Scientist: The target is a transcriptional regulator from Flavobacterium, possibly a single domain of it.

Target sequence: MSPLSHFYAKAATDDLNPSHMSLYLALFQTWSINRCQNPISIYRDDIMQLSKIASPATYHKCIKELHNKGYIKYQPSFNPFKSSQVDILIRKTK

Starting nanobody, numbered sequentially along the chain: DVQLVESGGGLVQPGGSLRLSCAASESIFGIYVMAWYRQGPGEQRELVAVINSHGRTEYADSVKGRFTISRDNAKNMVYLLMSNLRPEDTAVYYCNRGENAPWGQGTQVTVSS

The predicted pose of the binder on its target:
Amino acid sequence: MSPLSHFYAKAATDDLNPSHMSLYLALFQTWSINRCQNPISIYRDDIMQLSKIASPATYHKCIKELHNKGYIKYQPSFNPFKSSQVDILIRKTK
Amino acid sequence: DVQLVESGGGLVQPGGSLRLSCAASESIFGIYVMAWYRQGPGEQRELVAVINSHGRTEYADSVKGRFTISRDNAKNMVYLLMSNLRPEDTAVYYCNRGENAPWGQGTQVTVSS
């Protein structure tokens, strides 16, 4: 089952807004060009640009919520030279 | 499939210069941070330089002032201009958008008198 199908099935009952949806789509695109393999390397600027999220505060809130709700596993880097890591989750967590 | 192909390596004397090229198969790479990495003999791969989609750059301390990363998104190209090369710069150089992305074959740079 594709992660996108899984995402929409789970999102049908979660309280997500359009920013969560666009953020997940940006992460999914990045995962897709990573030969559909976890983890992916992300930089905030890339993902904000892809998702059209203009505010770092909104980005931070949405990515943490996707993590807490079990859509992704997010391992942040606070060094702008280094990337953060994300796993796209197919299976439910917790 | 999205691919990155490195080229421009070679044998050069200490103090010399080389320009490495990275050709992306898709224009999508124009919106990602792109990076050069290198792996010397018996060493782990290390991050050398990064450039964001707007041209902002960062460098490893070991190459600051000697290496310049640049990009031409119209041509789907990323470059690394290496100046004042030292034997310690001998490595296979790779271009990629992050450590977890698929690696190309790289391009060998050898600095030797």

All structures and binding outcomes here are computed predictions, not laboratory measurements.

The first round puts G98->T into the binder's CDR3. What happens?

Colleague: It is predicted to bind worse. G98 only grazes the target's S41, and with threonine there is no reliable model of the complex. The loop may need glycine's small size or backbone freedom.

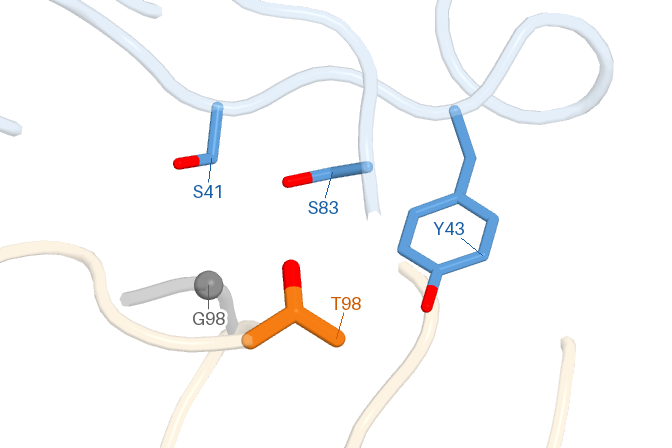
G98->T near target S41, Y43 and S83, with the old side chain gray, the new one orange and target residues blue. Here and below, any dashes link polar atoms that lie close in one sampled model; the text goes by what most predictions agree on, which may be fewer bonds.

Scientist: What about Y32->R, in CDR1?

Colleague: The modelled interface deteriorates sharply. Y32 hydrogen-bonds to the target's T30 and lies against T30, I33, D46 and L50, all helical residues. Arginine yields no trustworthy pose. It could in principle pair with D46, but a flexible, charged chain probably substitutes poorly for a flat ring.

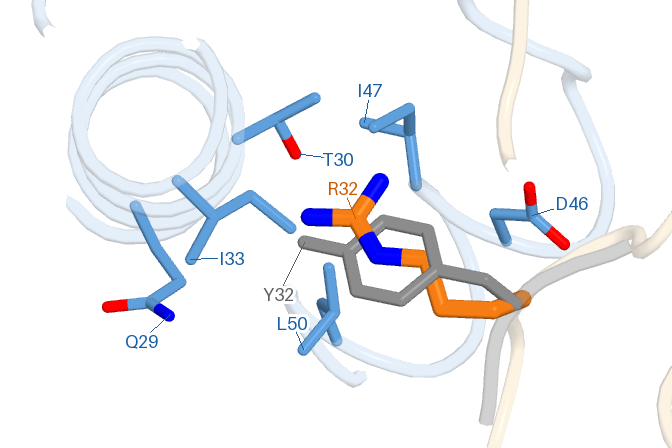
Y32->R overlaid on the parent's pose, with target T30, I33, D46 and L50.

Scientist: And V50->F in CDR2 together with R97->N in CDR3?

Colleague: That pair is predicted to bind far worse. In the parent sequence, V50 rests on the target's F81 and R97 on its I33; the variant cannot be placed with confidence. Phenylalanine adds bulk and asparagine shortens the reach, but their effects can't be separated.

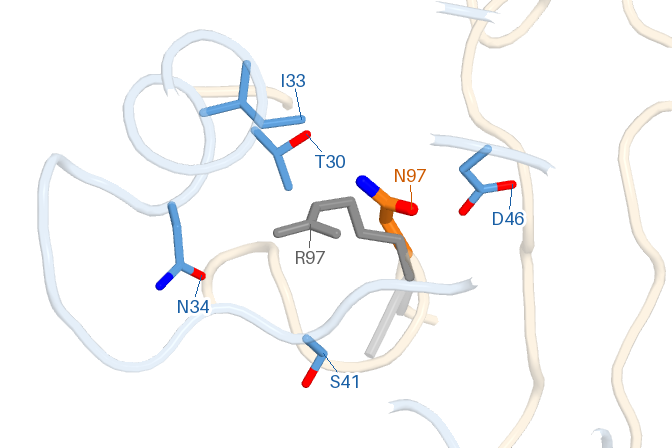
R97->N overlaid on the parent's pose, with target T30, I33 and N34.

Scientist: How does Y32->H fare?

Colleague: Predicted binding is much worse, with no dependable pose. Histidine keeps a ring and can form hydrogen bonds, but it is shorter and more polar than tyrosine. It may be unable to reach the target's T30 while covering I33 and L50.

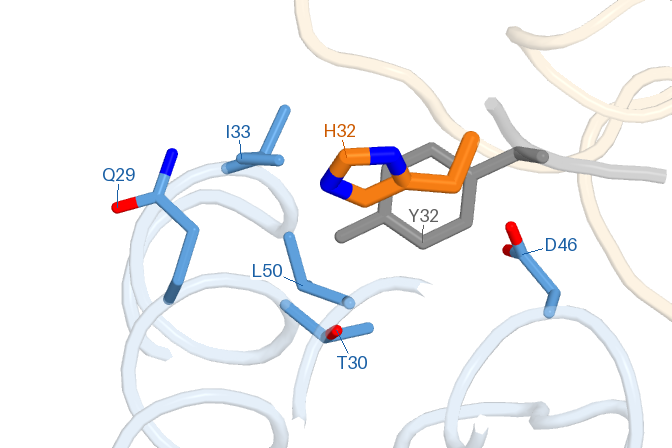
Y32->H beside target T30, I33, D46 and L50.

Scientist: What does Y32->S do?

Colleague: The modelled interface deteriorates severely, and the binder's placement is uncertain. Serine offers a hydroxyl, but close to the backbone, without the ring that presumably positions tyrosine's hydroxyl at the target's T30 and fills the space around it.

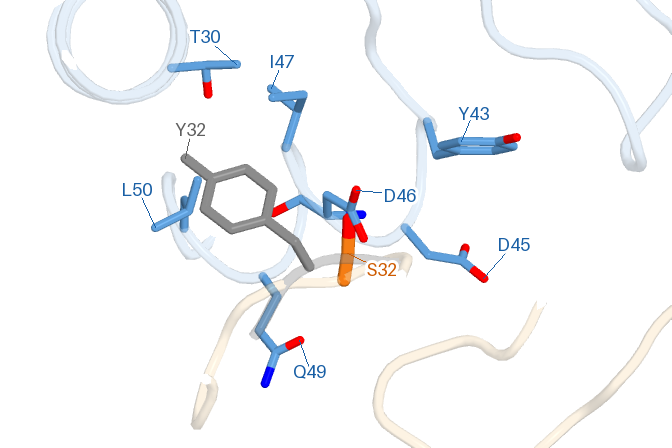
Y32->S overlaid on the parent's pose, with target T30, D46 and L50.

Scientist: And S53->T, in CDR2?

Colleague: It is predicted to bind far worse. S53 hydrogen-bonds to the target's Q49, and although threonine retains a hydroxyl, no credible pose emerges. The extra methyl might crowd the site or turn the hydroxyl away, though the contacts don't explain so large an effect.

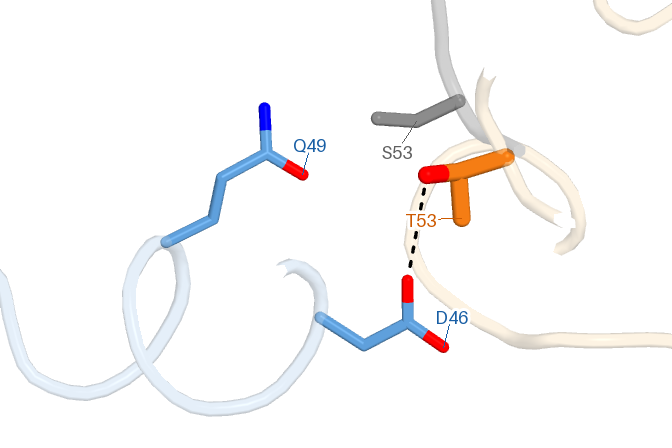
S53->T with target D46 and Q49.

Scientist: What comes of A101->K with P102->I, both in CDR3?

Colleague: Together they are predicted to bind worse, and their pose is unreliable. A101 only brushes the target's N34, while P102 sits against N34 and R35. Lysine would bring positive charge near R35, and isoleucine removes proline's backbone constraint; either could matter.

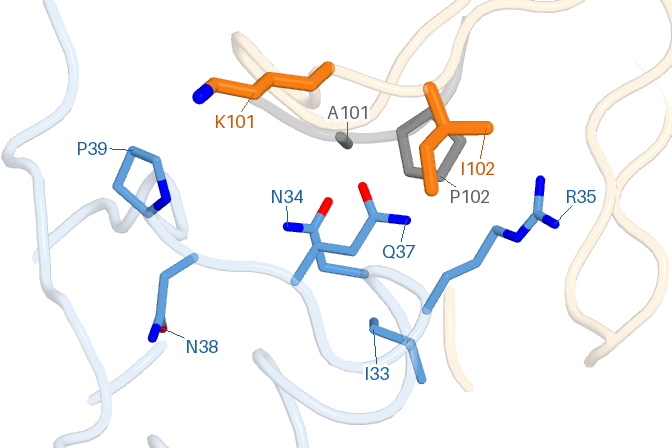
A101->K and P102->I near target N34, R35 and Q37.

Scientist: How about Y32->W?

Colleague: The modelled interface deteriorates greatly, leaving no convincing pose. Tryptophan is aromatic and can donate a hydrogen bond, but it is wider and its donor points elsewhere. I infer that the patch around the target's T30 and I33 needs a particular shape.

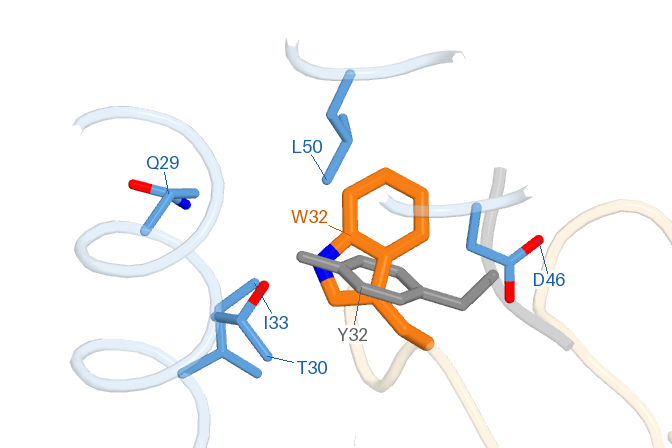
Y32->W beside target T30, I33, D46 and L50.

Scientist: Take I31->F in CDR1 along with P102->T.

Colleague: Much worse binding is predicted. In the parent sequence, I31 touches the target's L50, and P102 its N34 and R35. The variant has no well-defined pose, so I can't tell whether the rigid ring or the altered loop is responsible.

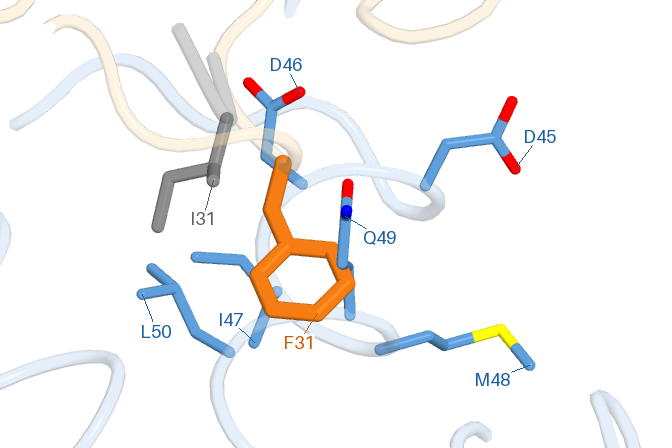
I31->F overlaid on the parent's pose, with target Q49 and L50.

Scientist: And I31->M alone?

Colleague: Predicted binding is essentially unchanged. Methionine keeps isoleucine's contact with the target's L50 and also reaches Q49. A flexible hydrophobic chain seems acceptable here, but the added contact brings no clear gain, so the parent sequence keeps I31.

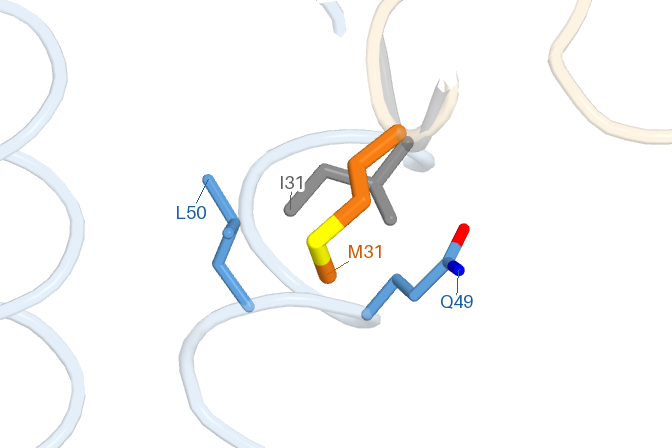
I31->M with target Q49 and L50.

Scientist: What about V33->P in CDR1 with E99->P in CDR3?

Colleague: The modelled interface deteriorates drastically, with no pose to rely on. V33 lies against the target's Y43 and D46, and its backbone hydrogen-bonds to D46; E99's backbone bonds to the target's S41. Proline lacks a backbone NH and restricts the chain, so either mutation could disrupt those bonds.

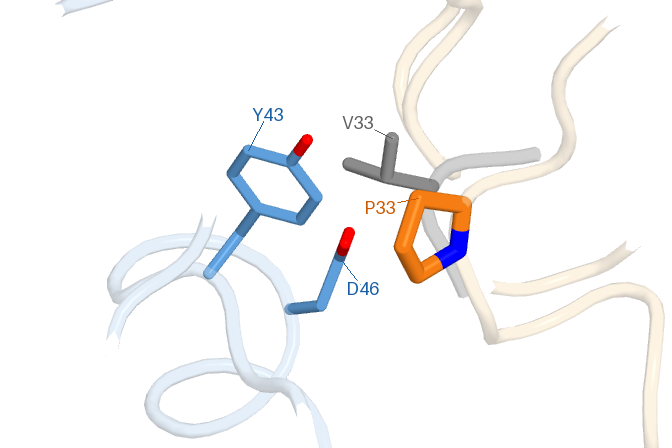
V33->P with target Y43 and D46.

Scientist: What is the effect of P102->D?

Colleague: The modelled interface holds about level. Proline's packing against the target's N34 and R35 gives way to a glancing contact with R35, without a salt bridge. The binder's N100 also rearranges its bonding to the target's S41, leaving P39 and leaning on N34. Proline looks dispensable, but the mutation isn't carried forward.

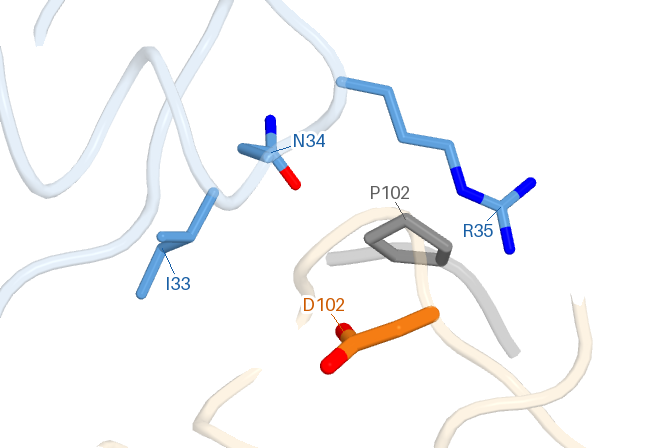
P102->D near target I33, N34 and R35.

Scientist: And E58->N in CDR2 with E99->N?

Colleague: This variant is predicted to bind better, and becomes the parent sequence. N58 still rests on the target's F81, and N99 keeps the backbone bond to S41. The binder's N100 shifts from the target's P39 and I40 toward N34 and S41, bonding to S41's backbone. P102->D gave a similar shift without benefit, so the contacts don't really explain the gain. Shedding negative charge may help, but neither mutation can be credited alone.

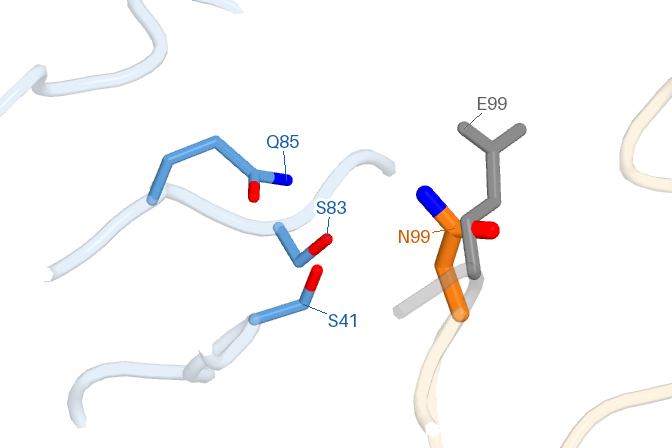
E99->N with target S41, S83 and Q85.

Scientist: On that parent sequence, what does Y32->F do?

Colleague: It is predicted to bind worse. Phenylalanine still lies against the target's I33 and D46, but loses the hydrogen bond to T30 and the packing on T30 and L50. Only the hydroxyl has been removed. Taken with the other replacements, this suggests the site wants both tyrosine's ring and its precisely placed hydroxyl.

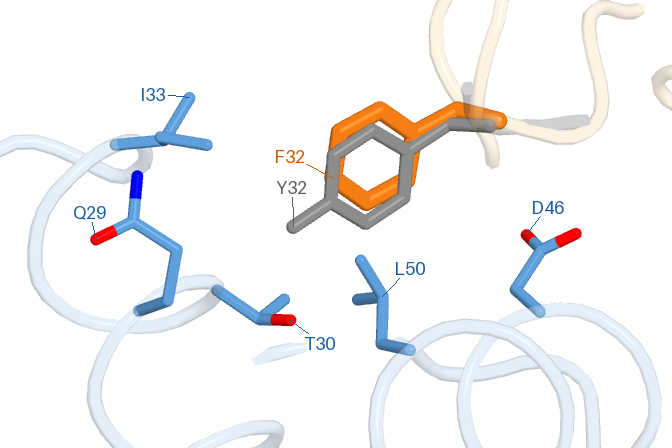
Y32->F beside target T30, I33, D46 and L50.

Scientist: How does V33->S turn out?

Colleague: The modelled interface improves, so S33 joins the parent sequence. Serine preserves valine's contact with the target's Y43 and the backbone bond to D46, while replacing nonpolar packing on D46 with a side-chain hydrogen bond. A hydroxyl is plausibly a better neighbor for that carboxylate. The binder's G98 also gains a backbone bond to the target's S83.

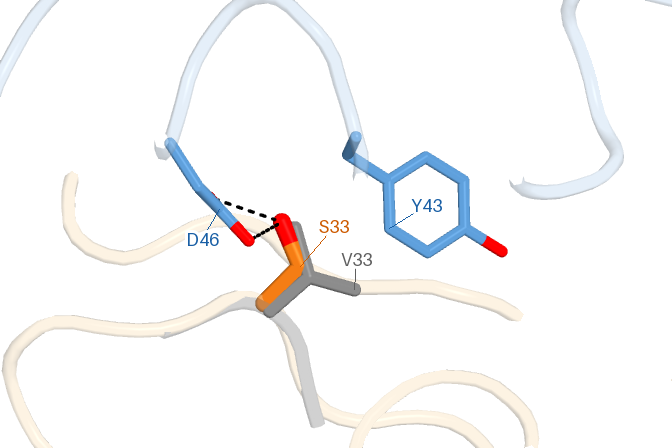
V33->S with target Y43 and D46.

Scientist: What about R97->A?

Colleague: Predicted binding stays about the same. Arginine's contact with the target's I33 disappears, and alanine barely reaches S41. The binder's Y32 stops packing on D46, and G98 and A101 lose their backbone bonds to the target's S83 and N34, while P102 gains contact with R35. The long side chain seems inessential, though it is unclear why those losses cost so little. R97 is retained.

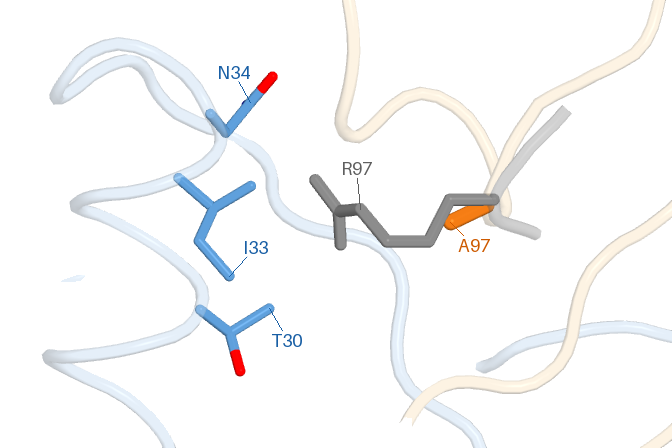
R97->A near target T30, I33 and N34.

Scientist: And N52->H in CDR2 with N100->H?

Colleague: The modelled interface deteriorates. N52 hardly meets the target's D45, whereas H52 settles against Y43. H100 keeps asparagine's contacts with the target's N34 and S41, adding a hydrogen bond to N34 and packing on I40. Elsewhere, the binder's R56 forms a salt bridge with D45, and P102 meets R35. However, N99 loses its backbone bond to the target's S41, and G98 switches from S83 to S41. That rearrangement may outweigh the additions, though neither histidine can be singled out.

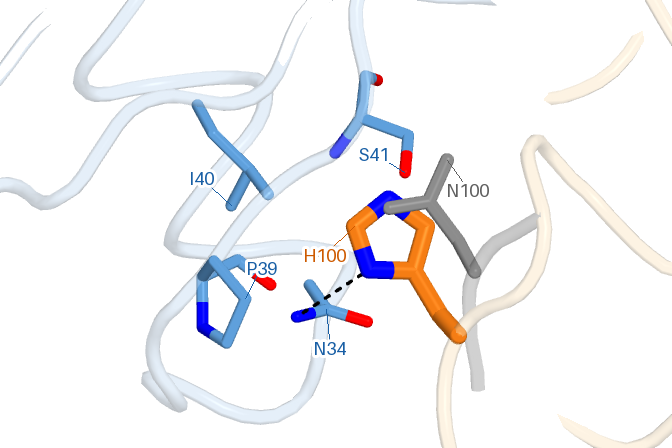
N100->H with target N34, P39, I40 and S41.

Scientist: What happens with V50->I and A101->G?

Colleague: The combination is predicted to bind worse. Like valine in the parent sequence, I50 touches the target's Y43 and F81, and G101 keeps alanine's backbone bond to N34. What goes is the bond from the binder's G98 to the target's S83, but R97->A lost that without penalty. Extra bulk or a looser loop might be the cause; the contacts don't settle it.

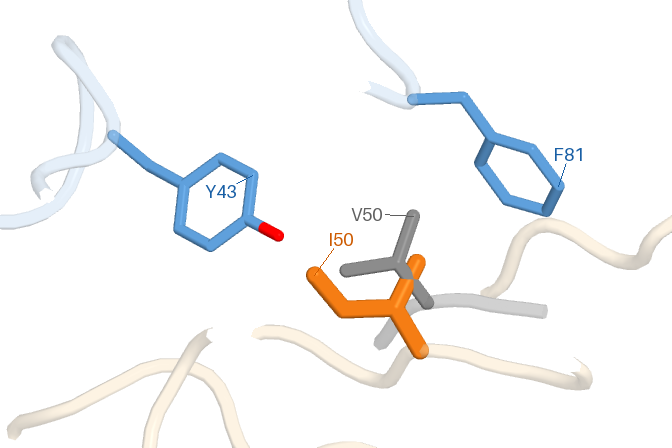
V50->I with target Y43 and F81.

Scientist: And A101->N?

Colleague: The modelled interface improves, and the mutation is kept. Asparagine maintains the backbone bond to the target's N34, now packs against N34 and R35, and hydrogen-bonds to Q37. A neutral amide of modest length appears to suit this polar edge, reaching partners that alanine cannot.

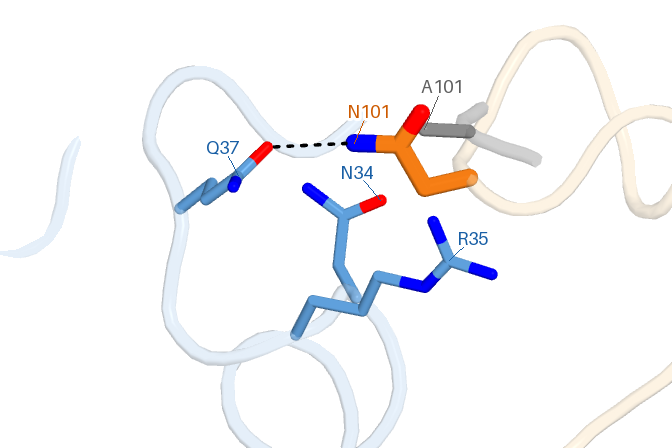
A101->N with target N34, R35 and Q37.

Scientist: Which design is best overall?

Colleague: The one carrying V33->S, E58->N, E99->N and A101->N. It is predicted to bind far better than the starting nanobody, with a confidently modelled interface.

Final sequence: DVQLVESGGGLVQPGGSLRLSCAASESIFGIYSMAWYRQGPGEQRELVAVINSHGRTNYADSVKGRFTISRDNAKNMVYLLMSNLRPEDTAVYYCNRGNNNPWGQGTQVTVSS

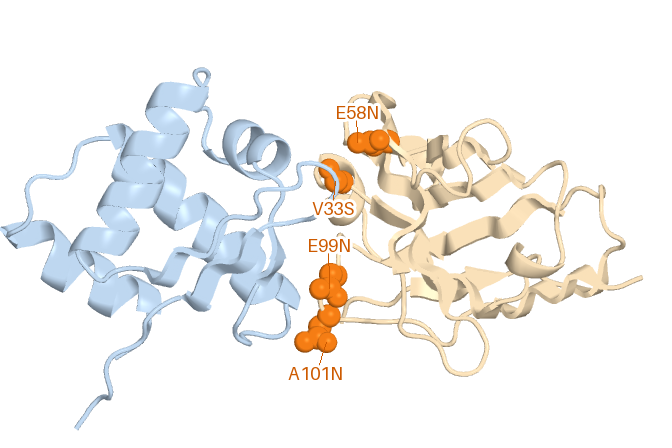
The final complex, with the target pale blue, the binder pale orange and side chains that differ from the start as orange spheres.

Scientist: So what does this target want from a binder?

Colleague: On the target's helices, the predictions favor tyrosine at binder position 32, bonding to T30 and covering I33, D46 and L50. They also favor serines at 33 and 53, bonding to the target's D46 and Q49, and isoleucine or methionine at 31 against its L50.

The target's F81 is cradled by the binder's L47, V50, N58 and A60. Valine is the safest choice at 50, although larger residues appear only in paired mutations.

In CDR3, the predictions favor glycine at 98, whose backbone bonds to the target's S83, and asparagines at 99 to 101, engaging its S41, N34, R35 and Q37 through backbone and side chains. Binder positions 97 and 102 each tolerate a quite different residue.

They argue against replacing the binder's Y32, putting threonine at 53 or 98, or introducing prolines at 33 and 99 together. Extra contacts alone don't ensure better predicted binding; the clearest gains come from small, neutral polar side chains that add a hydrogen bond while preserving the backbone bonds already there.